# Designing a minibinder against ACP S-malonyltransferase

An arginine stands out on one helix of this site, a long, positively charged side chain among leucines and alanines. The target is an ACP S-malonyltransferase from Planctomycetota, possibly just one domain of it, and the binder is an 83-residue miniprotein.

Target sequence: MISLLGDANILRHVALLAARLQAEPWKDFADYLQLHFLSFSDLGLDPSDPDDVVWSRCQERQVLLLTNNRNDDGPKSLQSTIQRLNQPHSLPVFTIGNADSILTSAEYADRVIDRLLRYLLELDNVRGTGRLFIP

Starting binder: DSYIFKNVKKKIQKEAKKIGIKDVVLMPMYNLEGKPILGVVVDSEDPTDEQLDKLAEYLKKAFKDYKIELFDEDIVYLKEKNN

A model of the two together, with the target as the first chain:
Amino acid sequence: MISLLGDANILRHVALLAARLQAEPWKDFADYLQLHFLSFSDLGLDPSDPDDVVWSRCQERQVLLLTNNRNDDGPKSLQSTIQRLNQPHSLPVFTIGNADSILTSAEYADRVIDRLLRYLLELDNVRGTGRLFIP
Amino acid sequence: DSYIFKNVKKKIQKEAKKIGIKDVVLMPMYNLEGKPILGVVVDSEDPTDEQLDKLAEYLKKAFKDYKIELFDEDIVYLKEKNN
Repeated sequence: MISLLGDANILRHVALLAARLQAEPWKDFADYLQLHFLSFSDLGLDPSDPDDVVWSRCQERQVLLLTNNRNDDGPKSLQSTIQRLNQPHSLPVFTIGNADSILTSAEYADRVIDRLLRYLLELDNVRGTGRLFIP
Repeated sequence: DSYIFKNVKKKIQKEAKKIGIKDVVLMPMYNLEGKPILGVVVDSEDPTDEQLDKLAEYLKKAFKDYKIELFDEDIVYLKEKNN
């Protein structure tokens, strides 16, 4: 079972990916991995929580964060948090290169899903990397 | 499953447009116990409280076997009633 949290500001984009993962050709891979999308409330999080709180809770609960957030401004930013706290066993943060393209391009959405699934099949090999971009 | 999901989306989307909500996106989700949850994500920049209340009332009537919970102004969760 692999649990994912879509960042609040791209929830619409993540919802489209989640729905697409339930259809061919991705369904068998999603079922094999037992992909479960969770909500902020399931993790005791508020959408307004700072990035360090969100990242740390995801690590504690072993939930993969899917985001477009590259903010490095300030000690509580996502990038600063990764740089400070990432360990060899830490889950990577999956960062979508252009989230809005998911809304407009089926090909782009498929590339995002394909890359995501390839990383998830080898998840232990990418622990500790901090951040992985998709597609 | 995916066939039922498409039919549910059409019903919800049709009602949302009548309420004045431009679009909704259905998000298959799970709780921490692994029980399925359906997220109804409102695809509108500023839905009014009245629009969200009308949508929640529709969902409550249309999906009697589900508990309706609001999380944030633009997400409505359809959770199975306690099993």

All structures and outcomes here came from computer prediction, and none was measured in a lab.

The arginine is target R12. At the start, binder V41 lay against it, while the binder's first strand ran past target A15, A18 and Q22 and paired with the backbone of target F37. Every swap below was made in the binder, and each design was compared with the working design, the best one up to that point.

1. M27F/P28I left the modelled interface about level. Binder position 27, on the first strand, traded target L11 and F37 for A18 and A19 while keeping A15. I28 made a backbone hydrogen bond to target Q22, where proline had only packed. Binder F71 and Y77 lost contacts, perhaps offsetting any gain, and the starting sequence stayed.

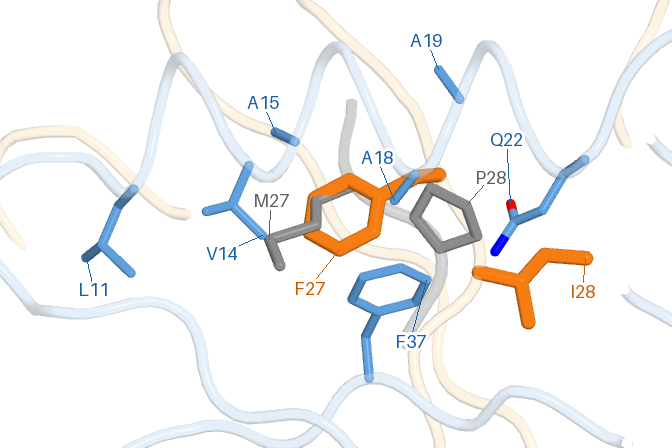
M27F/P28I near target A15, A18, A19 and Q22, with old side chains in gray, new ones in orange and target residues in blue. Here and below, any dashes link polar atoms that lie close in one sampled model; the discussion ignores those that don't recur across predictions.

2. With I4Q/P28I/V41L, the modelled interface deteriorated. Binder V41, on the second strand, had rested on target R12 and A15, while I4 had no steady partner. The variant could not be placed with confidence, so no new contacts could explain the decline.

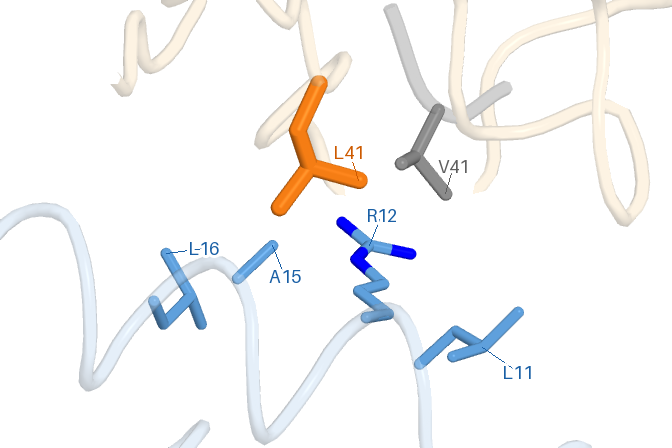
V41L beside target L11, R12, A15 and L16.

3. M27F/P28I/K79E improved the modelled interface greatly and became the working design. F27 again covered target A15, A18 and A19, whose small side chains leave room for a ring, and I28 bonded to target Q22. Only K79E separated this from design 1, so it made the difference in this background. The contacts did not show why: E79, on the fourth strand, sat near the like charge of target D42.

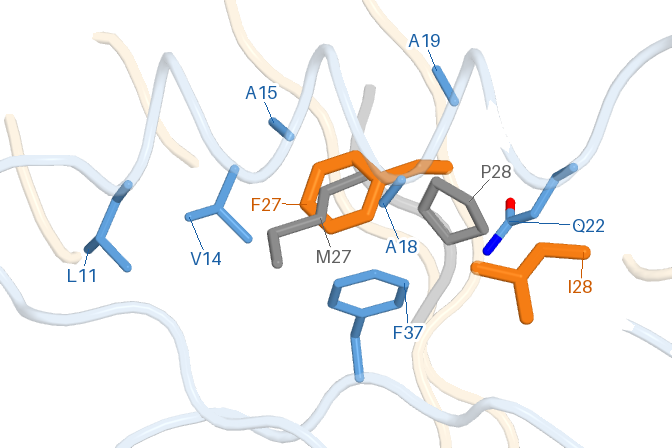
M27F/P28I among target L11, A15, A18, A19 and Q22.

4. The modelled interface deteriorated under S2T/D74F/Y77S. Binder D74, in a loop, gave up its salt bridge with target R12 for simple packing, and S77 no longer reached target S39. Position 2 stayed out of contact. Those losses, with others along the first strand, may have outweighed a new hydrogen bond from binder S44 to the arginine.

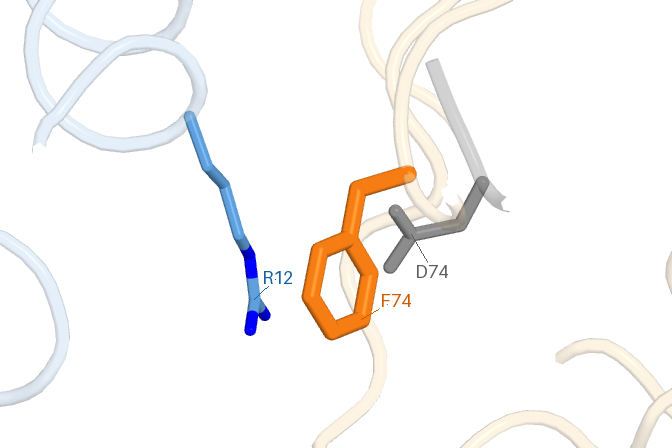
D74F next to target R12.

5. F27K/I28Q/M29W made the modelled interface deteriorate sharply, and no reliable pose emerged. Lysine brought a charge to the position facing the target's alanines, and tryptophan added bulk where binder M29 had met target F37. Either could have disrupted the strand's fit, as could the glutamine.

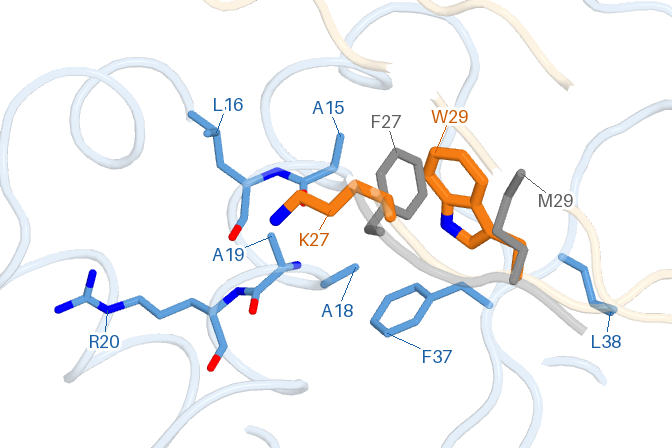
F27K/M29W laid onto the earlier pose, near target A15, A18, A19 and F37.

6. F27Y/E69F also brought a steep deterioration in the modelled interface. Its placement was uncertain. Tyrosine added a hydroxyl over the nonpolar alanine patch, while phenylalanine could not replace the hydrogen bond from binder E69, on the third strand, to target S41.

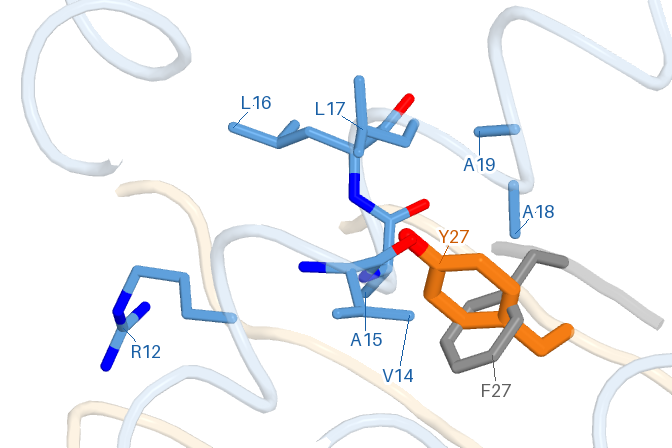
F27Y superimposed on the earlier pose, beside target A15, A18 and A19.

7. After L26F/V41L, the modelled interface improved markedly, and both swaps were carried forward. Binder L41 kept target R12 and A15 and reached L16, which binder V25 stopped touching. F26, like the leucine before it, only grazed target A19. Binder M29 and I75 also picked up target S39 and R12, respectively. Leucine's longer reach was a plausible cause, though V41L had fared poorly with other partners in design 2.

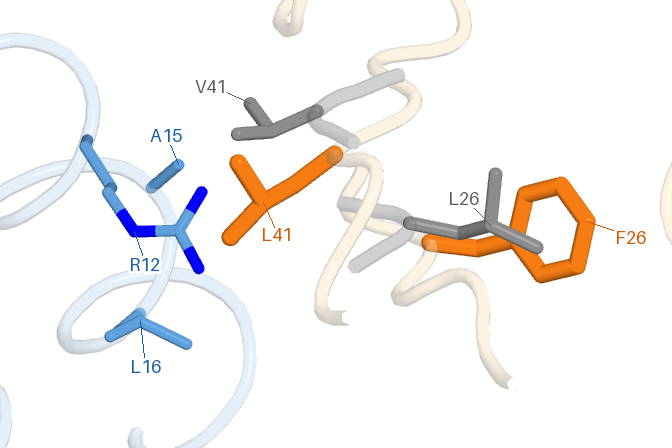
L26F/V41L with target R12, A15 and L16.

8. D1W/N31Y/L41Y caused the modelled interface to deteriorate heavily. Binder D1 had only brushed target K27, but N31 had packed on target D42, and L41 against the helix. Two tyrosines may have crowded those spots, although there was no trustworthy pose to check.

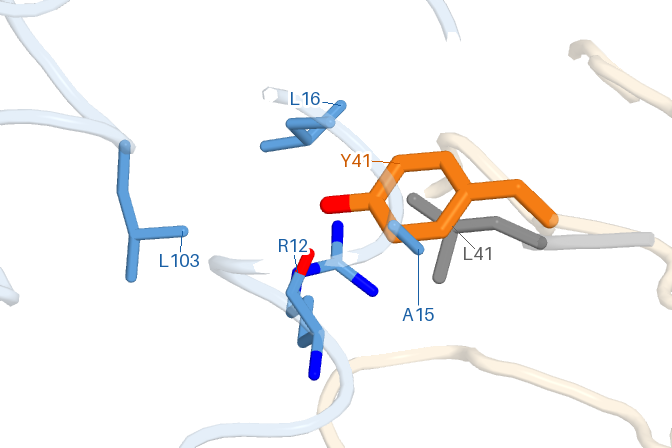
L41Y laid onto the earlier pose, near target R12, A15 and L16.

9. With I28S/N31Y, the modelled interface again deteriorated badly. The binder found no dependable position. Serine could in principle keep the backbone bond to target Q22, but it favors a strand less than isoleucine does. N31Y, beside target D42, was the swap shared with design 8.

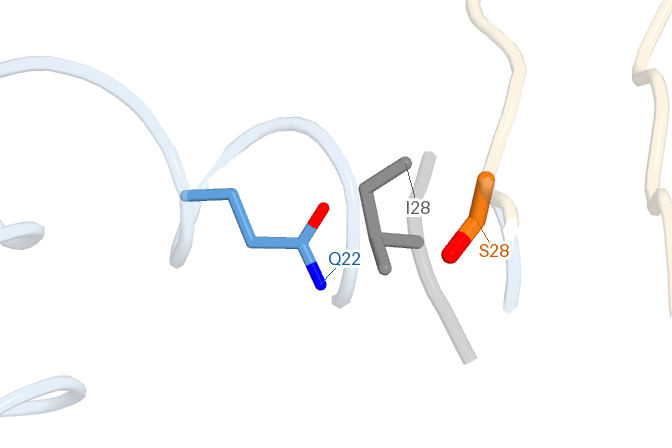
I28S overlaid on the earlier pose, next to target Q22.

10. L41F/F71P produced a large deterioration in the modelled interface. The binder shifted, with F41 meeting target L11 and R12 but leaving A15 and L16. Loop position 71 and binder I75 both came off target L11. Hydrogen bonds from binder V42 to target R12 and binder E69 to target S41 vanished too, suggesting that the ring may have displaced its neighbors.

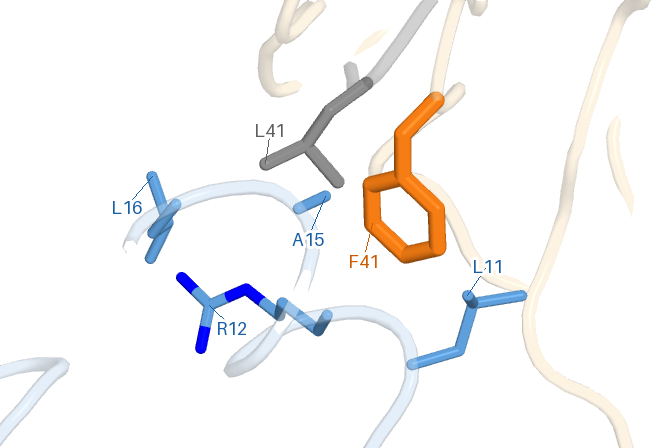
L41F against target L11, R12, A15 and L16.

11. The modelled interface deteriorated severely with D72S/I75R. Binder D72 had no steady contact, but I75, on the fourth strand, had packed on target L11 and R12. An arginine there would face a greasy side chain and another positive charge, a likely reason that no convincing pose formed.

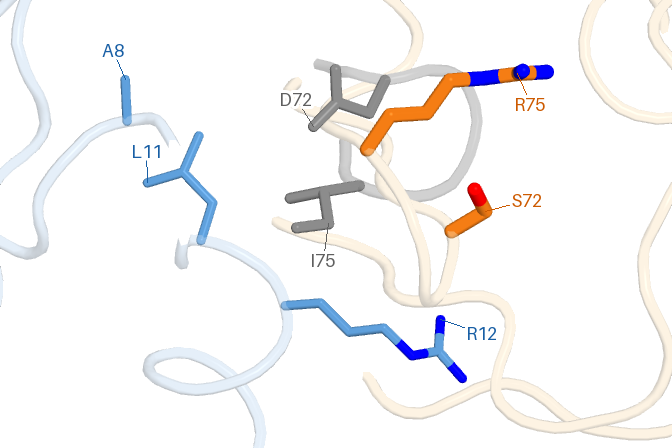
D72S/I75R placed on the earlier pose, near target A8, L11 and R12.

12. L70Y/F71P/E73D improved the modelled interface and became the working design. Binder P71 packed on target L11 as phenylalanine had, and positions 70 and 73 remained without steady partners. The contacts left the gain unexplained, though proline might have stiffened the loop. Its acceptance here cast more suspicion on L41F in design 10.

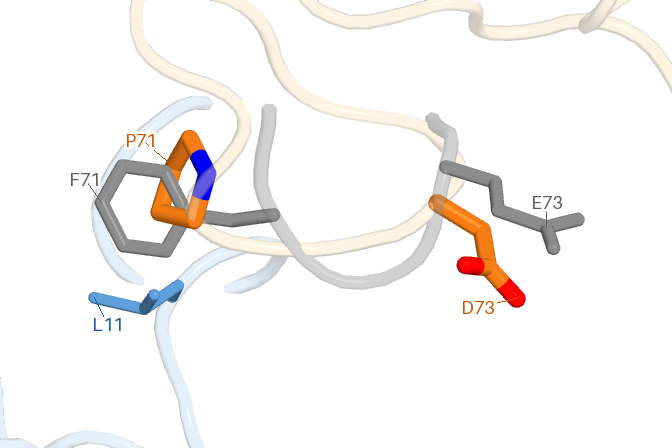
F71P/E73D beside target L11.

13. Under L41Y/P71E, the modelled interface deteriorated. Both new side chains kept their predecessors' target partners: R12, A15 and L16 for Y41, and L11 for E71. Farther away, binder N31 left target D42 and binder L32 left target R61, hinting at a small change in how the binder sat.

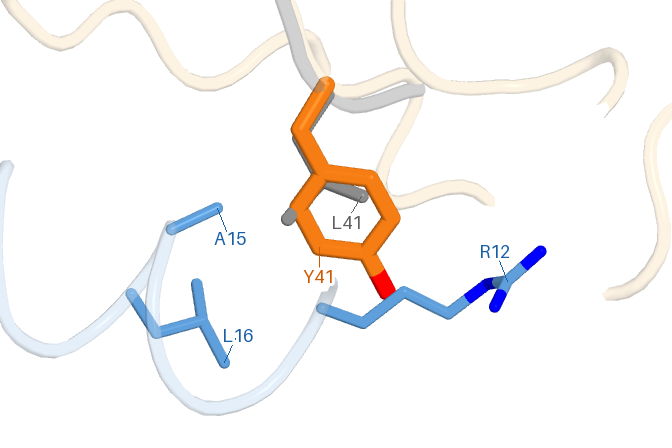
L41Y with target R12, A15 and L16.

14. L32D/I75R made the modelled interface deteriorate drastically, leaving the pose unresolved. Binder L32, in the loop after the first strand, had nestled against target L38, L43 and R61, while I75 had covered target L11 and R12. Both swaps put a charge where a nonpolar side chain had packed against leucine, which probably suited neither spot.

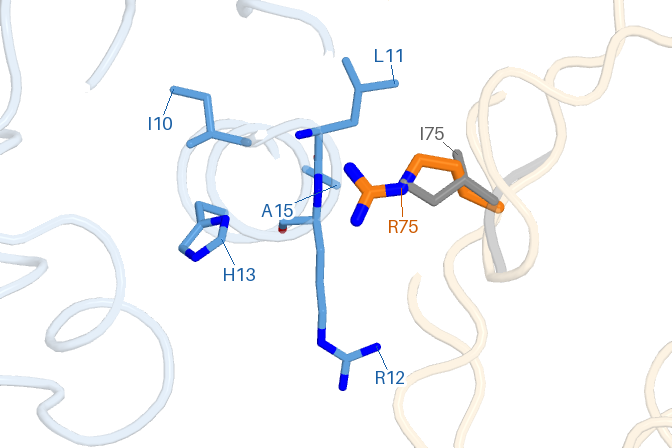
I75R laid onto the earlier pose, beside target L11, R12 and A15.

15. F27L/D74W/Y77N led to another major deterioration in the modelled interface. The variant had no credible placement. It removed the ring over the target's alanines, a salt bridge to target R12 and the tyrosine on target S39 all at once, so the cost could not be apportioned.

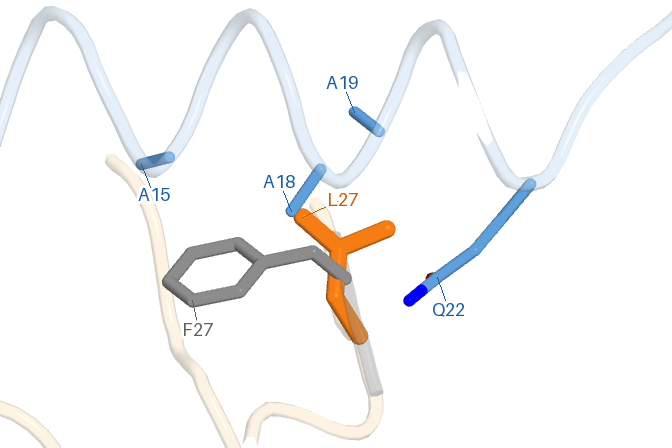
F27L superimposed on the earlier pose, near target A15, A18, A19 and Q22.

16. With M29E/D74S, the modelled interface deteriorated. Binder E29 still met target F37 and L38, but lost S39 and brought a negative charge near target D42. S74 only skimmed target R12, with no salt bridge. Both charge changes looked unfavorable, and binder N31 and L32 again left target D42 and R61.

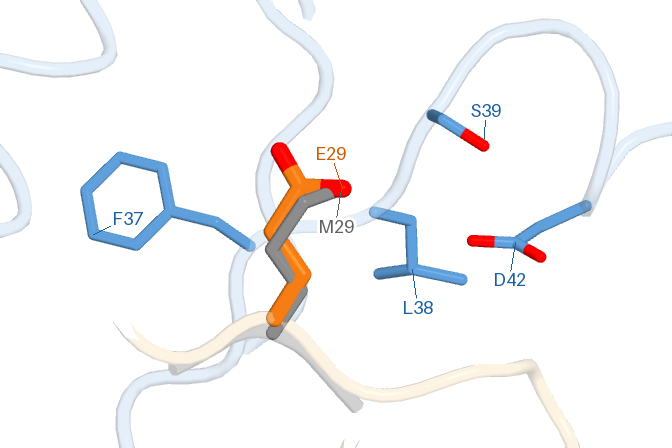
M29E among target F37, L38, S39 and D42.

17. The modelled interface deteriorated substantially after L41Y/E69A/P71Y. The binder moved: Y41 lost target L16, A69 could not hydrogen-bond to target S41, and Y71 came away from target L11. Binder N31 and L32 lost the same contacts as in design 16. With several supports gone together, no single swap could be blamed.

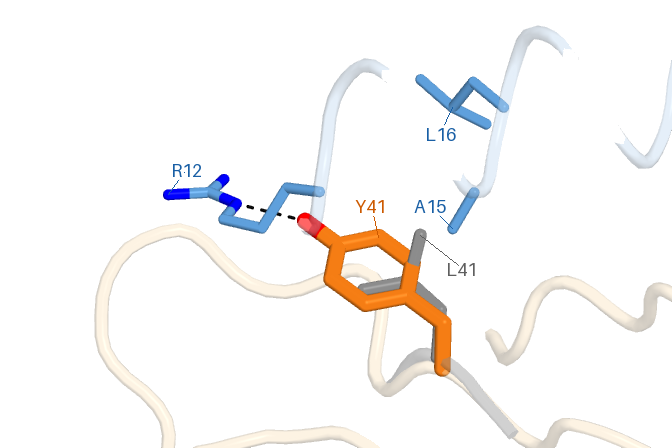
L41Y near target R12, A15 and L16.

18. Y30I/L32M left the modelled interface essentially unchanged and was not kept. Binder I30 preserved the packing on target H36 and the backbone pairing with F37, which needs no particular side chain. M32, nonpolar like leucine, still met target L38, L43 and R61. Binder N31 slipped off target D42 at no evident cost.

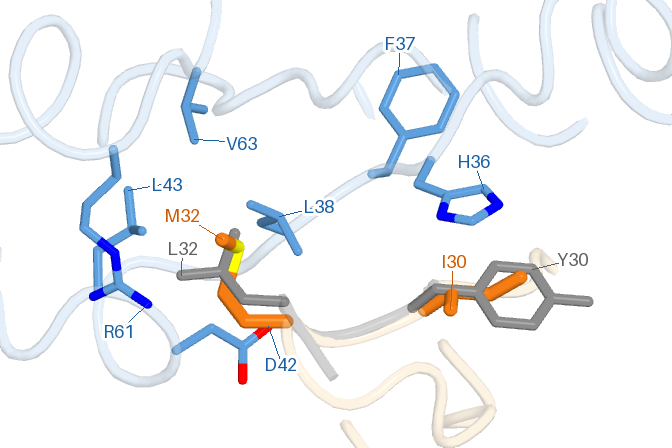
Y30I/L32M with target H36, F37, L38, L43 and R61.

19. I28S/N31Y/I37H made the modelled interface deteriorate sharply. As in design 9, no confident placement was found. Changing binder I37, a second-strand residue that had only just reached target D42, did not rescue the other two swaps.

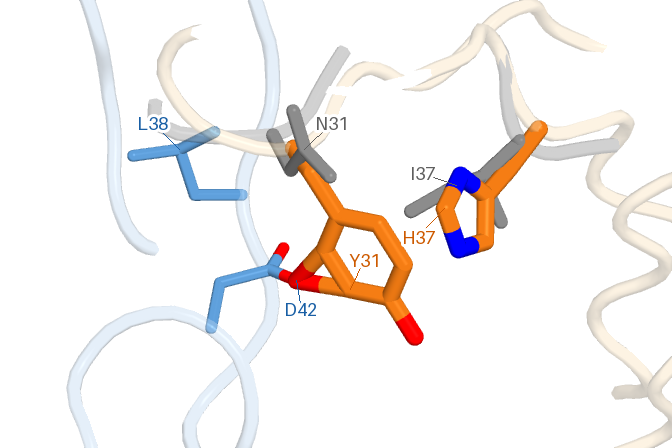
N31Y/I37H overlaid on the earlier pose, near target L38 and D42.

Design 12 was the best overall, carrying L26F/M27F/P28I/V41L/L70Y/F71P/E73D/K79E. Its modelled interface was confidently predicted and greatly improved over the start.

Final binder: DSYIFKNVKKKIQKEAKKIGIKDVVFFIMYNLEGKPILGVLVDSEDPTDEQLDKLAEYLKKAFKDYKIEYPDDDIVYLEEKNN

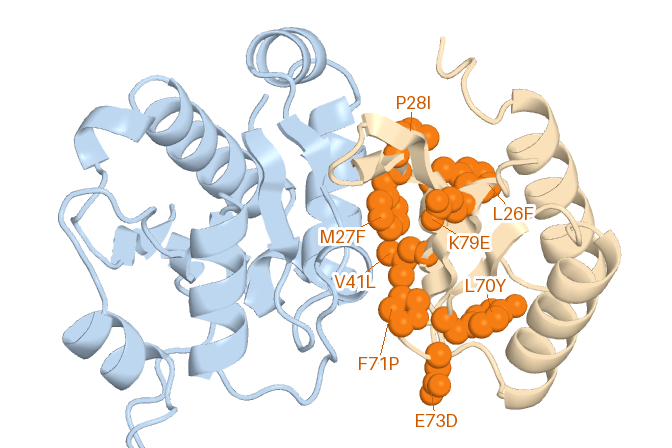
The whole final complex, with the target in pale blue, the binder in pale orange and side chains that differ from the start as orange spheres.

The predictions favored a binder that surrounded target R12, with salt bridges from binder D43 and D74, a backbone hydrogen bond from V42, and packing from L41 and I75. Along the rest of that helix, they favored nonpolar side chains: binder F27 over the alanines, L41 reaching target L16, and P71 and I75 on target L11.

The binder's first strand carried the other half of the interface, with I28 bonding to target Q22, M29 packing on target F37 to S39, and position 30 pairing with the target's backbone. Tyrosine or isoleucine served at 30, and leucine or methionine at 32. Binder E69 on target S41 and Y77 on target S39 completed the fit, and glutamate at 79 was favored for reasons the contacts did not reveal.

The predictions disfavored designs with aromatic rings at binder 31 or 41, charges at 27, 29, 32 or 75, or the loss of the acid at 69 or 74. Those swaps always came with others, so they are patterns to avoid rather than proven individual causes.